# Changes to an antibody Fv against a ribbon-helix-helix protein

The starting design was an antibody Fv set against a helix and adjoining loop of a ribbon-helix-helix domain-containing protein from Alphaproteobacteria.

Target: MATARNKARNKRSLTIARHRTSVSLEQPFWDALTEIARDQGKSIAELVGEIDQERTERGDGTSLSAALRLYVLARMKDARKQQTS

Starting design: VH: DVQLQESGPSLVKPSQTLSLTCSVTGDSITSGYWSWIRKFPGNRLEYMGYVDENGKAYYNPSLKSRISITRDTSKNQYYLDLNSVTTEDTATYYCANYKGSYWGQGTLVTVSA VL: DIVLTQSPATLSVTPGNSVSLSCRASQSIDDDLHWYQQKSHESPRLLIKFASTLQSGIPSRFSGSGSGTDFTLSINSVETEDFGMYFCQQINERPRTFGGGTKLEIK

Folding the sequences together gives this model.
């Protein structure tokens, strides 16, 4: 059982737009982001950078960690719709 | 089969705008990410930029003030515009999908007076 | 920008022998490295993605290894069709960058 590890927030330092940025997410979110990035043919840093850029352009005050969780949630809802036929 | 094909002029004068078209068949450009890459004389490759599935473009910072990547989903085409070219922009230009698994044949563009 | 240094610049090999091509990154890029082959007058062909994953349709004599800053493309028993240019590409951060290439030529 890896339940405790899955609940822990894992801090990662990523280079986004030539700046080191620290992001803390639960491991299942990192796992989902990695899978999504690979499916799109990009690195996790490229995906996070795109999400961060869009978040900054919106200007609504959402933290990067929150934007990443919402992104994963949106992708999982789309994937579930594709599978429930 | 996904196929990509570049089209446009082979000769452009300095200070003009280089404009290229990539025609995509076998897939919708709204279902993936699409790139422009160029190869200079001497085998140096440069990633110029890409457009995502929503039409948002991302550019190499070295080209940001001069480059525009756009698309026309009804024609299943995407475009490169490079402004204010110099002889240093002479290169073979490729369109490719973002994953790098499909590439056009490449088109040589010479910038010369 | 991340600089990729490929070595050697030129590698001469007799068909049937094995070779290794090196790509070194200026900073850690994890496994975010692709390898391409480009023959004269052709477009690049993706060989290896994410350092070690063989692209569909590529012969199993090609393999990739490494992570962090040091990466290797290996060709086991080189065939005459393998001669040409080889480029590494990092996708760890934007802009994506390419190495300067290694020319594989017949000895």
């Amino acid at each position: 059982m890896a339940t405790a590890r899955n609940k822990a927030r894992n801090k990662r330092s990523l280079t986004i737009a030539r700046h080191r940025t620290s992001v803390s997410l639960e491991q299942p979110f990192w796992d989902a982001l990695t899978e999504i990035a690979r499916d799109q043919g990009k690195s996790i840093a490229e995906l996070v950078g795109e999400i961060d850029q869009e978040r900054t352009e919106r200007g609504d005050g959402t933290s990067l960690s929150a934007a990443l969780r919402l992104y994963v949630l949106a992708r999982m809802k789309d994937a579930r719709k594709q599978q429930t036929s | 089969d996904v196929q990509l094909q570049e089209s446009g002029p082979s000769l452009v004068k300095p200070s003009q705008t280089l404009s290229l078209t990539c025609s995509v068949t076998g897939d919708s450009i709204t279902s993936g990410y699409w790139s422009w890459i160029r190869k200079f004389p001497g085998n140096r490759l440069e990633y110029m930029g890409y457009v995502d599935e929503n039409g948002k473009a991302y550019y190499n910072p070295s080209l940001k003030s001069r480059i525009s990547i756009t698309r026309d989903t009804s024609k299943n085409q995407y475009y490169l515009d490079l402004n204010s070219v110099t002889t240093e922009d002479t290169a073979t230009y490729y369109c490719a999908n973002y994953k790098g698994s499909y590439w056009g044949q490449g088109t040589l563009v010479t910038v010369s007076a | 920008d991340i600089v990729l240094t490929q070595s050697p610049a030129t590698l001469s090999v007799t068909p049937g022998n094995s070779v290794s091509l090196s790509c070194r990154a200026s900073q850690s890029i994890d496994d975010d490295l692709h390898w391409y082959q480009q023959k004269s007058h052709e477009s690049p062909r993706l060989l290896i993605k994410f350092a070690s994953t063989l692209q569909s349709g590529i012969p199993s004599r090609f393999s990739g290894s490494g992570s962090g800053t040091d990466f290797t493309l290996s060709i086991n028993s080189v065939e005459t069709e393998d001669f040409g240019m080889y480029f590494c590409q990092q996708i760890n951060e934007r802009p994506r960058t390419f190495g300067g290439g290694t020319k594989l030529e017949i000895k």

Numbering is sequential along each chain; binder residues carry VH or VL, and unprefixed residues are the target's. All structures and binding outcomes here were computed, not measured.

VH Y33, VH Y98, VL F50 and VL I91 surrounded K42 in the target loop, and VL CDR-L3 hydrogen-bonded through its backbone to S43. On the helix, VH Y50 hydrogen-bonded to E50 and VL R96 paired with E46. Salt bridges also joined VL D1 to R18, VL D31 to R38 and VH K56 to E57.

## VH Y98T

VH Y98, in CDR-H3, lay against K42 and hydrogen-bonded to E46. The mutant was predicted to bind more tightly than the starting design and became the running best. Threonine hydrogen-bonded to the Q40 backbone, while VH Y50 gained contact with K42 and VL R94 with E46. The smaller side chain may have let its neighbours resettle.

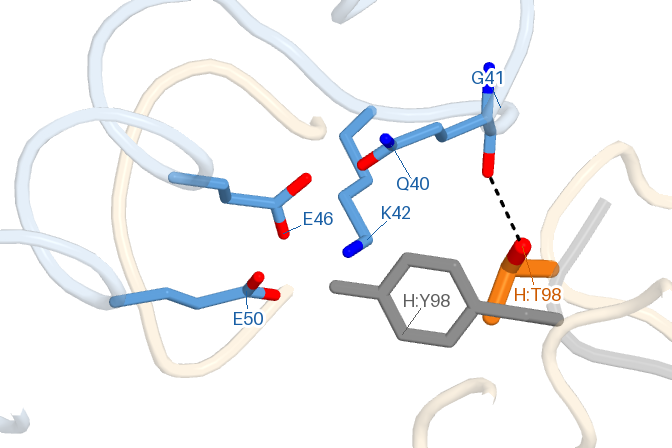
VH Y98T near Q40, K42 and E46, with the old side chain gray, the new one orange and target residues blue. Dashes in these pictures mark polar contacts in a single prediction; some don't hold up in repeat predictions, and the text doesn't count them.

## VH E53M, VH T98Q, VL F50E

VH E53 (CDR-H2) paired with R75, VH T98 bonded to the Q40 backbone, and VL F50 (CDR-L2) rested against R38. Together the changes sharply weakened predicted affinity. Methionine and glutamate found no lasting partners, and glutamine only grazed Q40, G41 and K42. Any of these losses could have contributed.

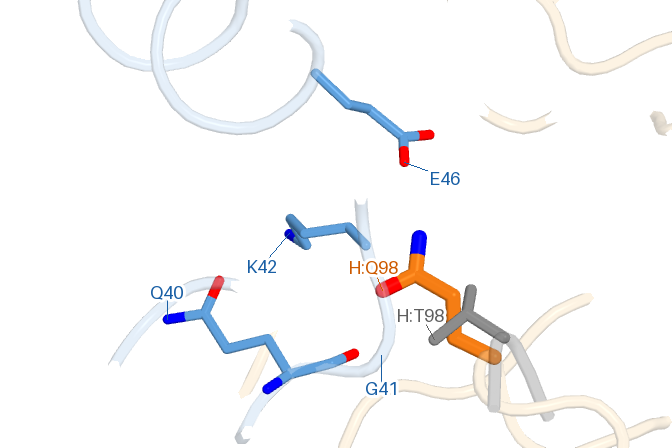
VH T98Q near Q40, G41 and K42.

## VH E53Y

Here the salt bridge from VH E53 to R75 was tested alone. With tyrosine in place, the binder underperformed the running best in the prediction. Tyrosine hydrogen-bonded to R75, but a neutral hydroxyl was probably a poor substitute for a carboxylate.

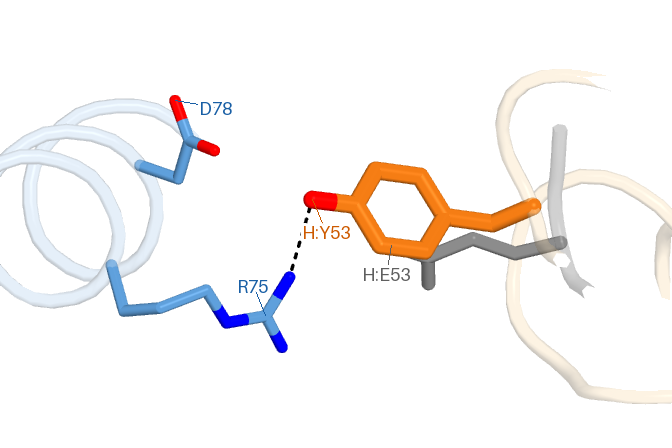
VH E53Y near R75 and D78.

## VH Y58N, VL F50Q, VL R94N

VH Y58 (CDR-H2) covered E50 and Q53, VL F50 touched R38, and VL R94 (CDR-L3) leaned on E46. According to the structural model, binding fell steeply. Neither asparagine held a contact, and glutamine merely brushed R38. The amides apparently could not replace the larger side chains' surface.

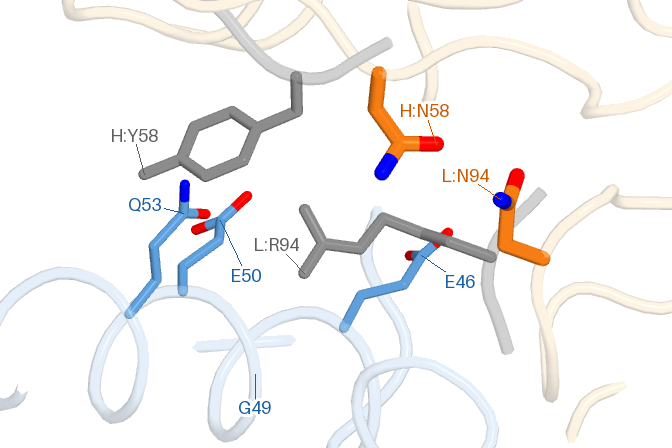
VL R94N and VH Y58N near E46, E50 and Q53.

## VL D31Q

VL D31, in CDR-L1, formed a salt bridge with R38. Swapping in glutamine left an about equally good predicted binder, and the change was not kept. The bridge vanished without replacement, suggesting that it contributed little.

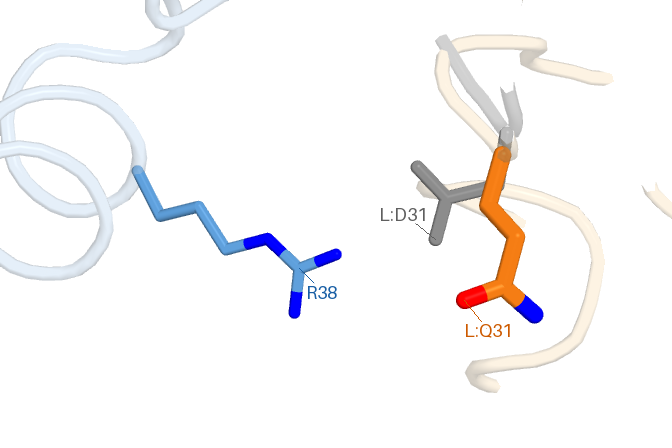
VL D31Q near R38.

## VH Y50E, VH K56N

In CDR-H2, VH Y50 touched K42 and hydrogen-bonded to E50, while VH K56 touched Q53 and paired with E57. This mutant was modelled as a far looser binder than the running best. Both positions lost contact, and VH Y58 left the helix. Glutamate was probably unwelcome beside the acidic E50, although it was not tested alone.

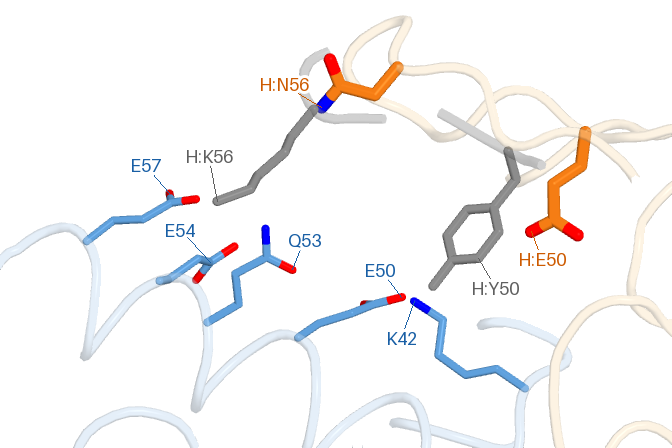
VH Y50E and VH K56N near K42, E50 and E57.

## VH Y33W, VH Y50F, VL D32K

VH Y33 (CDR-H1) hydrogen-bonded to Q40 and flanked K42, VH Y50 bonded to E50, and VL D32 (CDR-L1) touched S43. The combination greatly reduced predicted affinity. No reliable binding position emerged, so the effects of extra bulk, a lost hydroxyl and a reversed charge could not be separated.

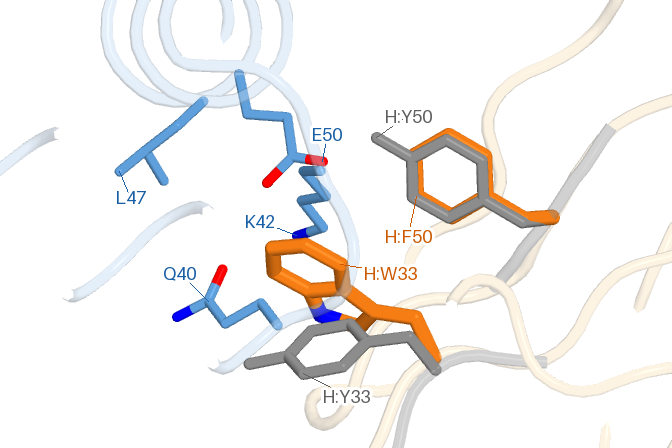
VH Y33W and VH Y50F near Q40, K42 and E50, superposed on the earlier design's pose.

## VH Y50E, VL I91V, VL R94S

VH Y50 spanned K42 and E50, and VL R94 touched E46. VL I91 (CDR-L3) nestled against K42 and S43, bonding to S43 through its backbone. With these changes, the binder fell far below the running best in the model. Its placement was too uncertain for contacts to explain the drop.

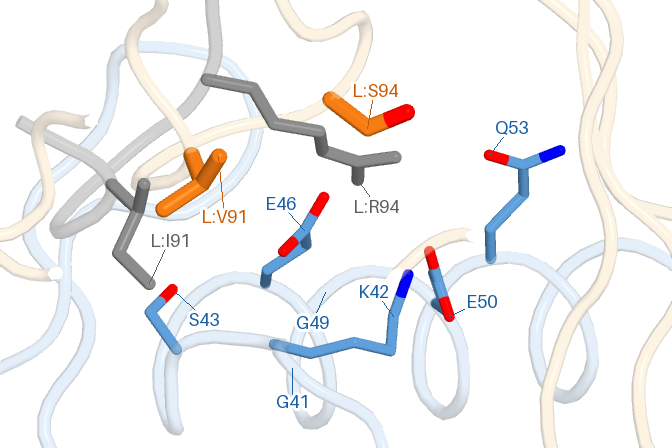
VL I91V and VL R94S near K42, S43 and E46.

## VH Y50R, VH S101A, VL F50Y

VH Y50 bonded to E50, VL F50 rested on R38, and VH S101 (CDR-H3) had no regular partner. The model indicated increased binding, and this mutant became the running best.

Arginine formed salt bridges with E46 and E50, despite sitting near the positive K42. The new VL tyrosine kept the R38 contact and hydrogen-bonded to the K42 backbone. Alanine made no steady contact, and VH T98 lost its Q40 bond. Charge matching and the added hydroxyl were both plausible causes, but neither was isolated.

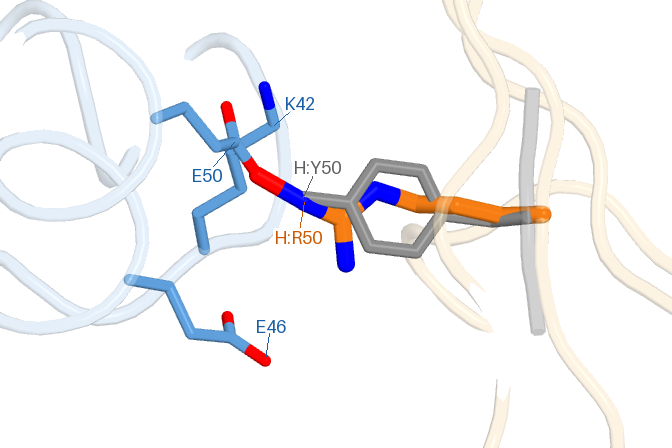
VH Y50R near K42, E46 and E50.

## VH Y33R, VL D31M, VL N92V

VH Y33 contacted Q40 and K42, VL D31 paired with R38, and the backbone of VL N92 (CDR-L3) bonded to S43. These swaps left a weaker predicted binder. Arginine bonded to the D39 and Q40 backbone but left K42, methionine lost R38, and valine only skimmed S43, A45 and E46. The lost S43 bond may have mattered more than the bridge, which had seemed dispensable.

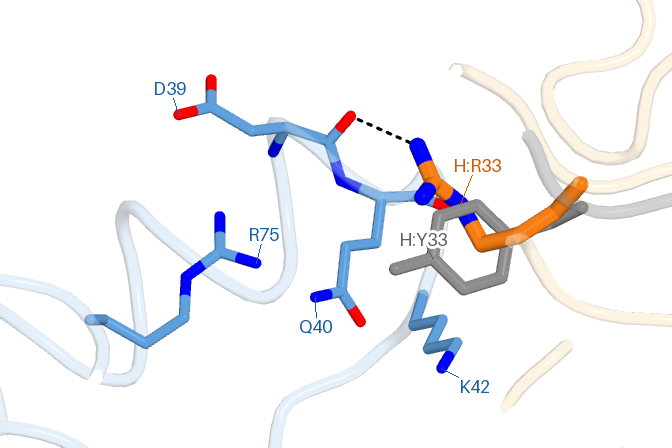
VH Y33R near D39, Q40 and K42.

## VL I91V

VL I91 fitted against K42 and S43, and valine shortened it by one carbon. The result was a much looser predicted binder than the running best. The backbone bond to S43 survived, but the packing did not, suggesting that isoleucine's full reach mattered.

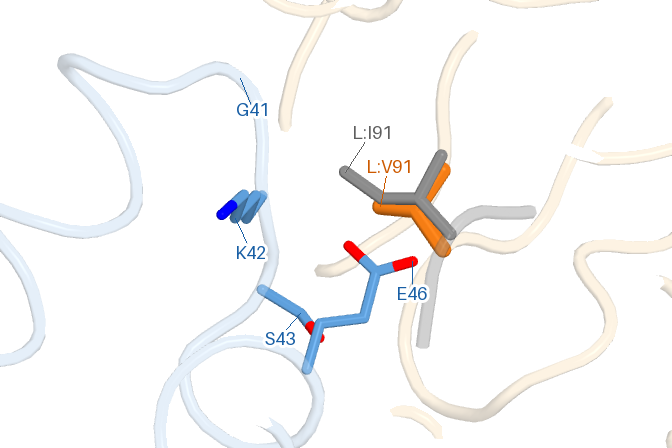
VL I91V near K42 and S43.

## VH K56E, VL D31Y, VL I91L

VH K56 paired with E57, VL D31 paired with R38, and VL I91 sat against K42 and S43. Predicted affinity dropped heavily, and the model could not place the mutant with confidence. Repulsion from E57 or leucine's different branching might have contributed.

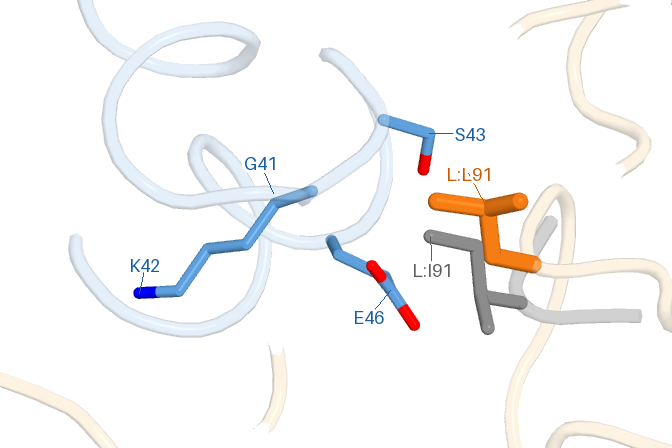
VL I91L near K42 and S43.

## VL D31Y, VL Y50E

Both old residues contacted R38, and VL Y50 also bonded to the K42 backbone. With both replaced, the binder was predicted to underperform the running best by a wide margin. The new tyrosine found no stable partner, and glutamate hardly reached R38 despite its opposite charge. Losing the VL 50 ring was the likelier cause, since VL D31Q had been tolerated.

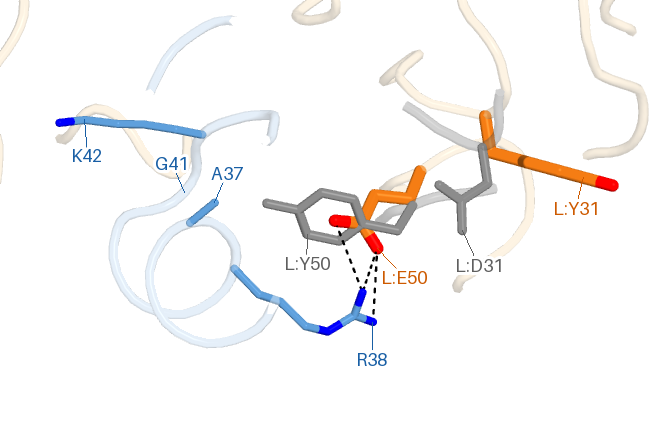
VL Y50E and VL D31Y near R38 and K42.

## VH Y33I, VH T98Y

VH Y33 bonded to Q40 and flanked K42, whereas VH T98 now only grazed Q40 and G41. According to the model, binding increased, making this mutant the running best.

The restored tyrosine lay against G41, K42 and E46 and hydrogen-bonded to E46, while isoleucine touched the loop only lightly. VL R94 gained salt bridges with E46 and E50, and those to R75 and E57 disappeared. Since removing VH Y98 had helped earlier, its value probably depended on its neighbours, perhaps on having less bulk at VH 33.

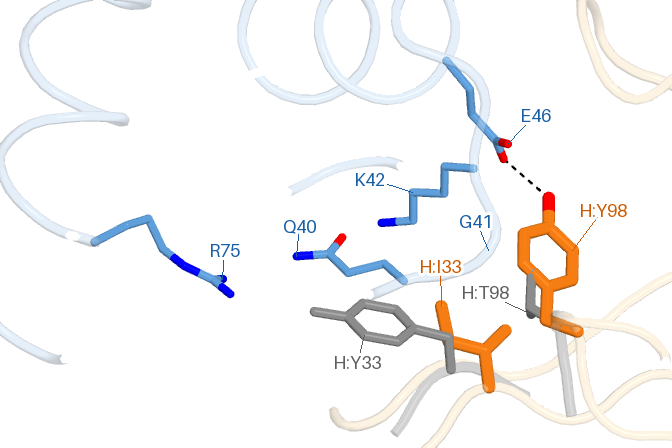
VH T98Y and VH Y33I near Q40, K42 and E46.

## VH D52S

VH D52, in CDR-H2, had no persistent target contact. Serine gave an about equally good predicted binder and was not kept. It made no contact either, which probably explained the tie.

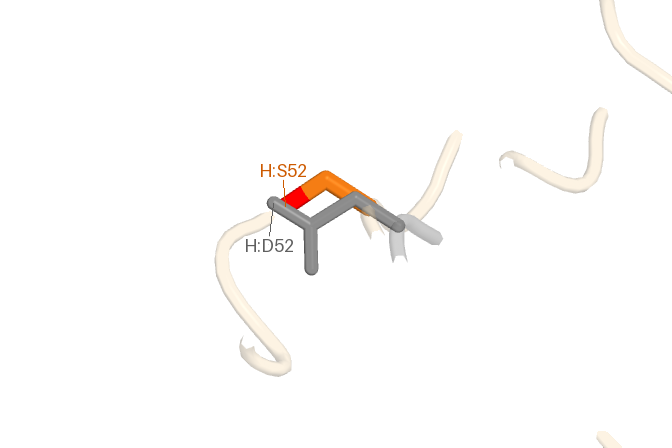
VH D52S, with no target residue close enough to draw.

## VL N92Y

VL N92 bonded to S43 through its backbone. The mutant was computed to bind about as tightly as the running best and was set aside. Tyrosine preserved that bond and added contact with A45, apparently to little benefit.

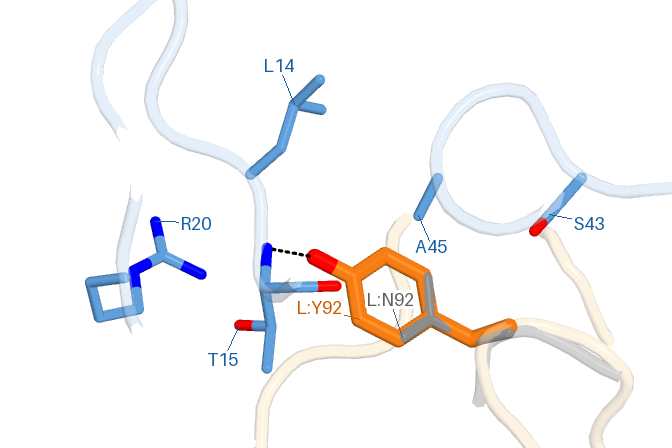
VL N92Y near S43 and A45.

## VH T30S

VH T30, in CDR-H1, did not consistently touch the target. The change left predicted affinity essentially as it was and was not carried forward. Serine also stayed clear, so the lost methyl likely had no interface role.

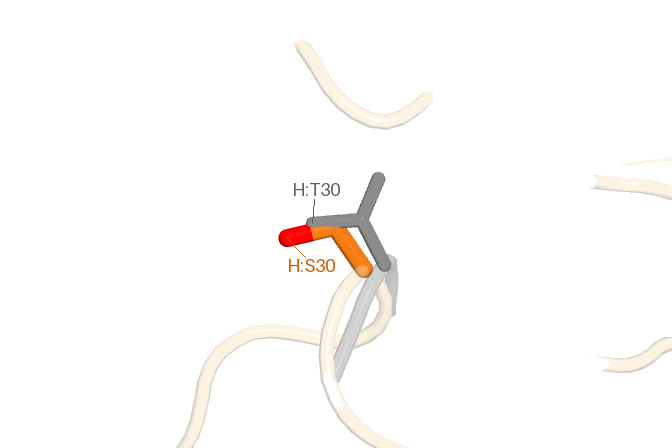
VH T30S, with no target residue within drawing range.

## VH K99G

VH K99, in CDR-H3, lay along D39 and Q40 and bonded to the D39 backbone. With glycine in place, the binder roughly matched the running best in the model and did not replace it. Glycine only brushed G41, so the lysine's contacts seemed to add little.

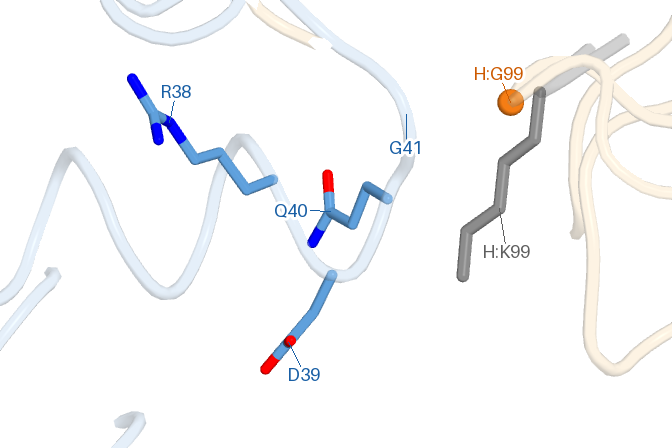
VH K99G near D39, Q40 and G41.

## The final design

The best design overall carried VH Y33I, VH Y50R, VH S101A and VL F50Y, with VH 98 back to tyrosine. It was predicted to bind far better than the start, with moderate confidence in its interface.

Final design: VH: DVQLQESGPSLVKPSQTLSLTCSVTGDSITSGIWSWIRKFPGNRLEYMGRVDENGKAYYNPSLKSRISITRDTSKNQYYLDLNSVTTEDTATYYCANYKGAYWGQGTLVTVSA VL: DIVLTQSPATLSVTPGNSVSLSCRASQSIDDDLHWYQQKSHESPRLLIKYASTLQSGIPSRFSGSGSGTDFTLSINSVETEDFGMYFCQQINERPRTFGGGTKLEIK

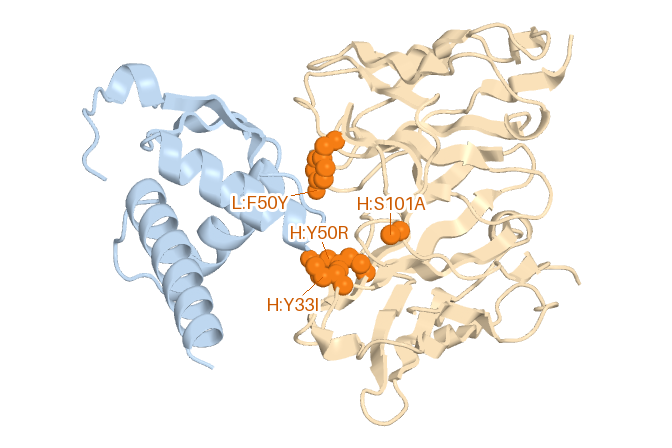
The whole final complex, with the target pale blue, the binder pale orange and side chains differing from the start as orange spheres.

## What the target wants

The predictions favored a close fit around G41, K42 and S43. The clearest requirement was isoleucine at VL 91, with backbone bonds from VL 91 and VL 92 to S43. They also favored an aromatic ring at VL 50 against R38, with tyrosine able to reach the K42 backbone, and tyrosine at VH 98 when accompanied by VH I33 and VH R50.

The acidic E46 and E50 were best met by arginines at VH 50, VL 94 and VL 96, although none was tested alone. VL 31, VL 92, VH 30, VH 52 and VH 99 each tolerated a substitution.

The predictions argued against shortening VL I91, and against tyrosine at VH 53 while its glutamate paired with R75. On evidence from combined changes only, they also disfavored glutamate at VH 50 and glutamate or glutamine at VL 50.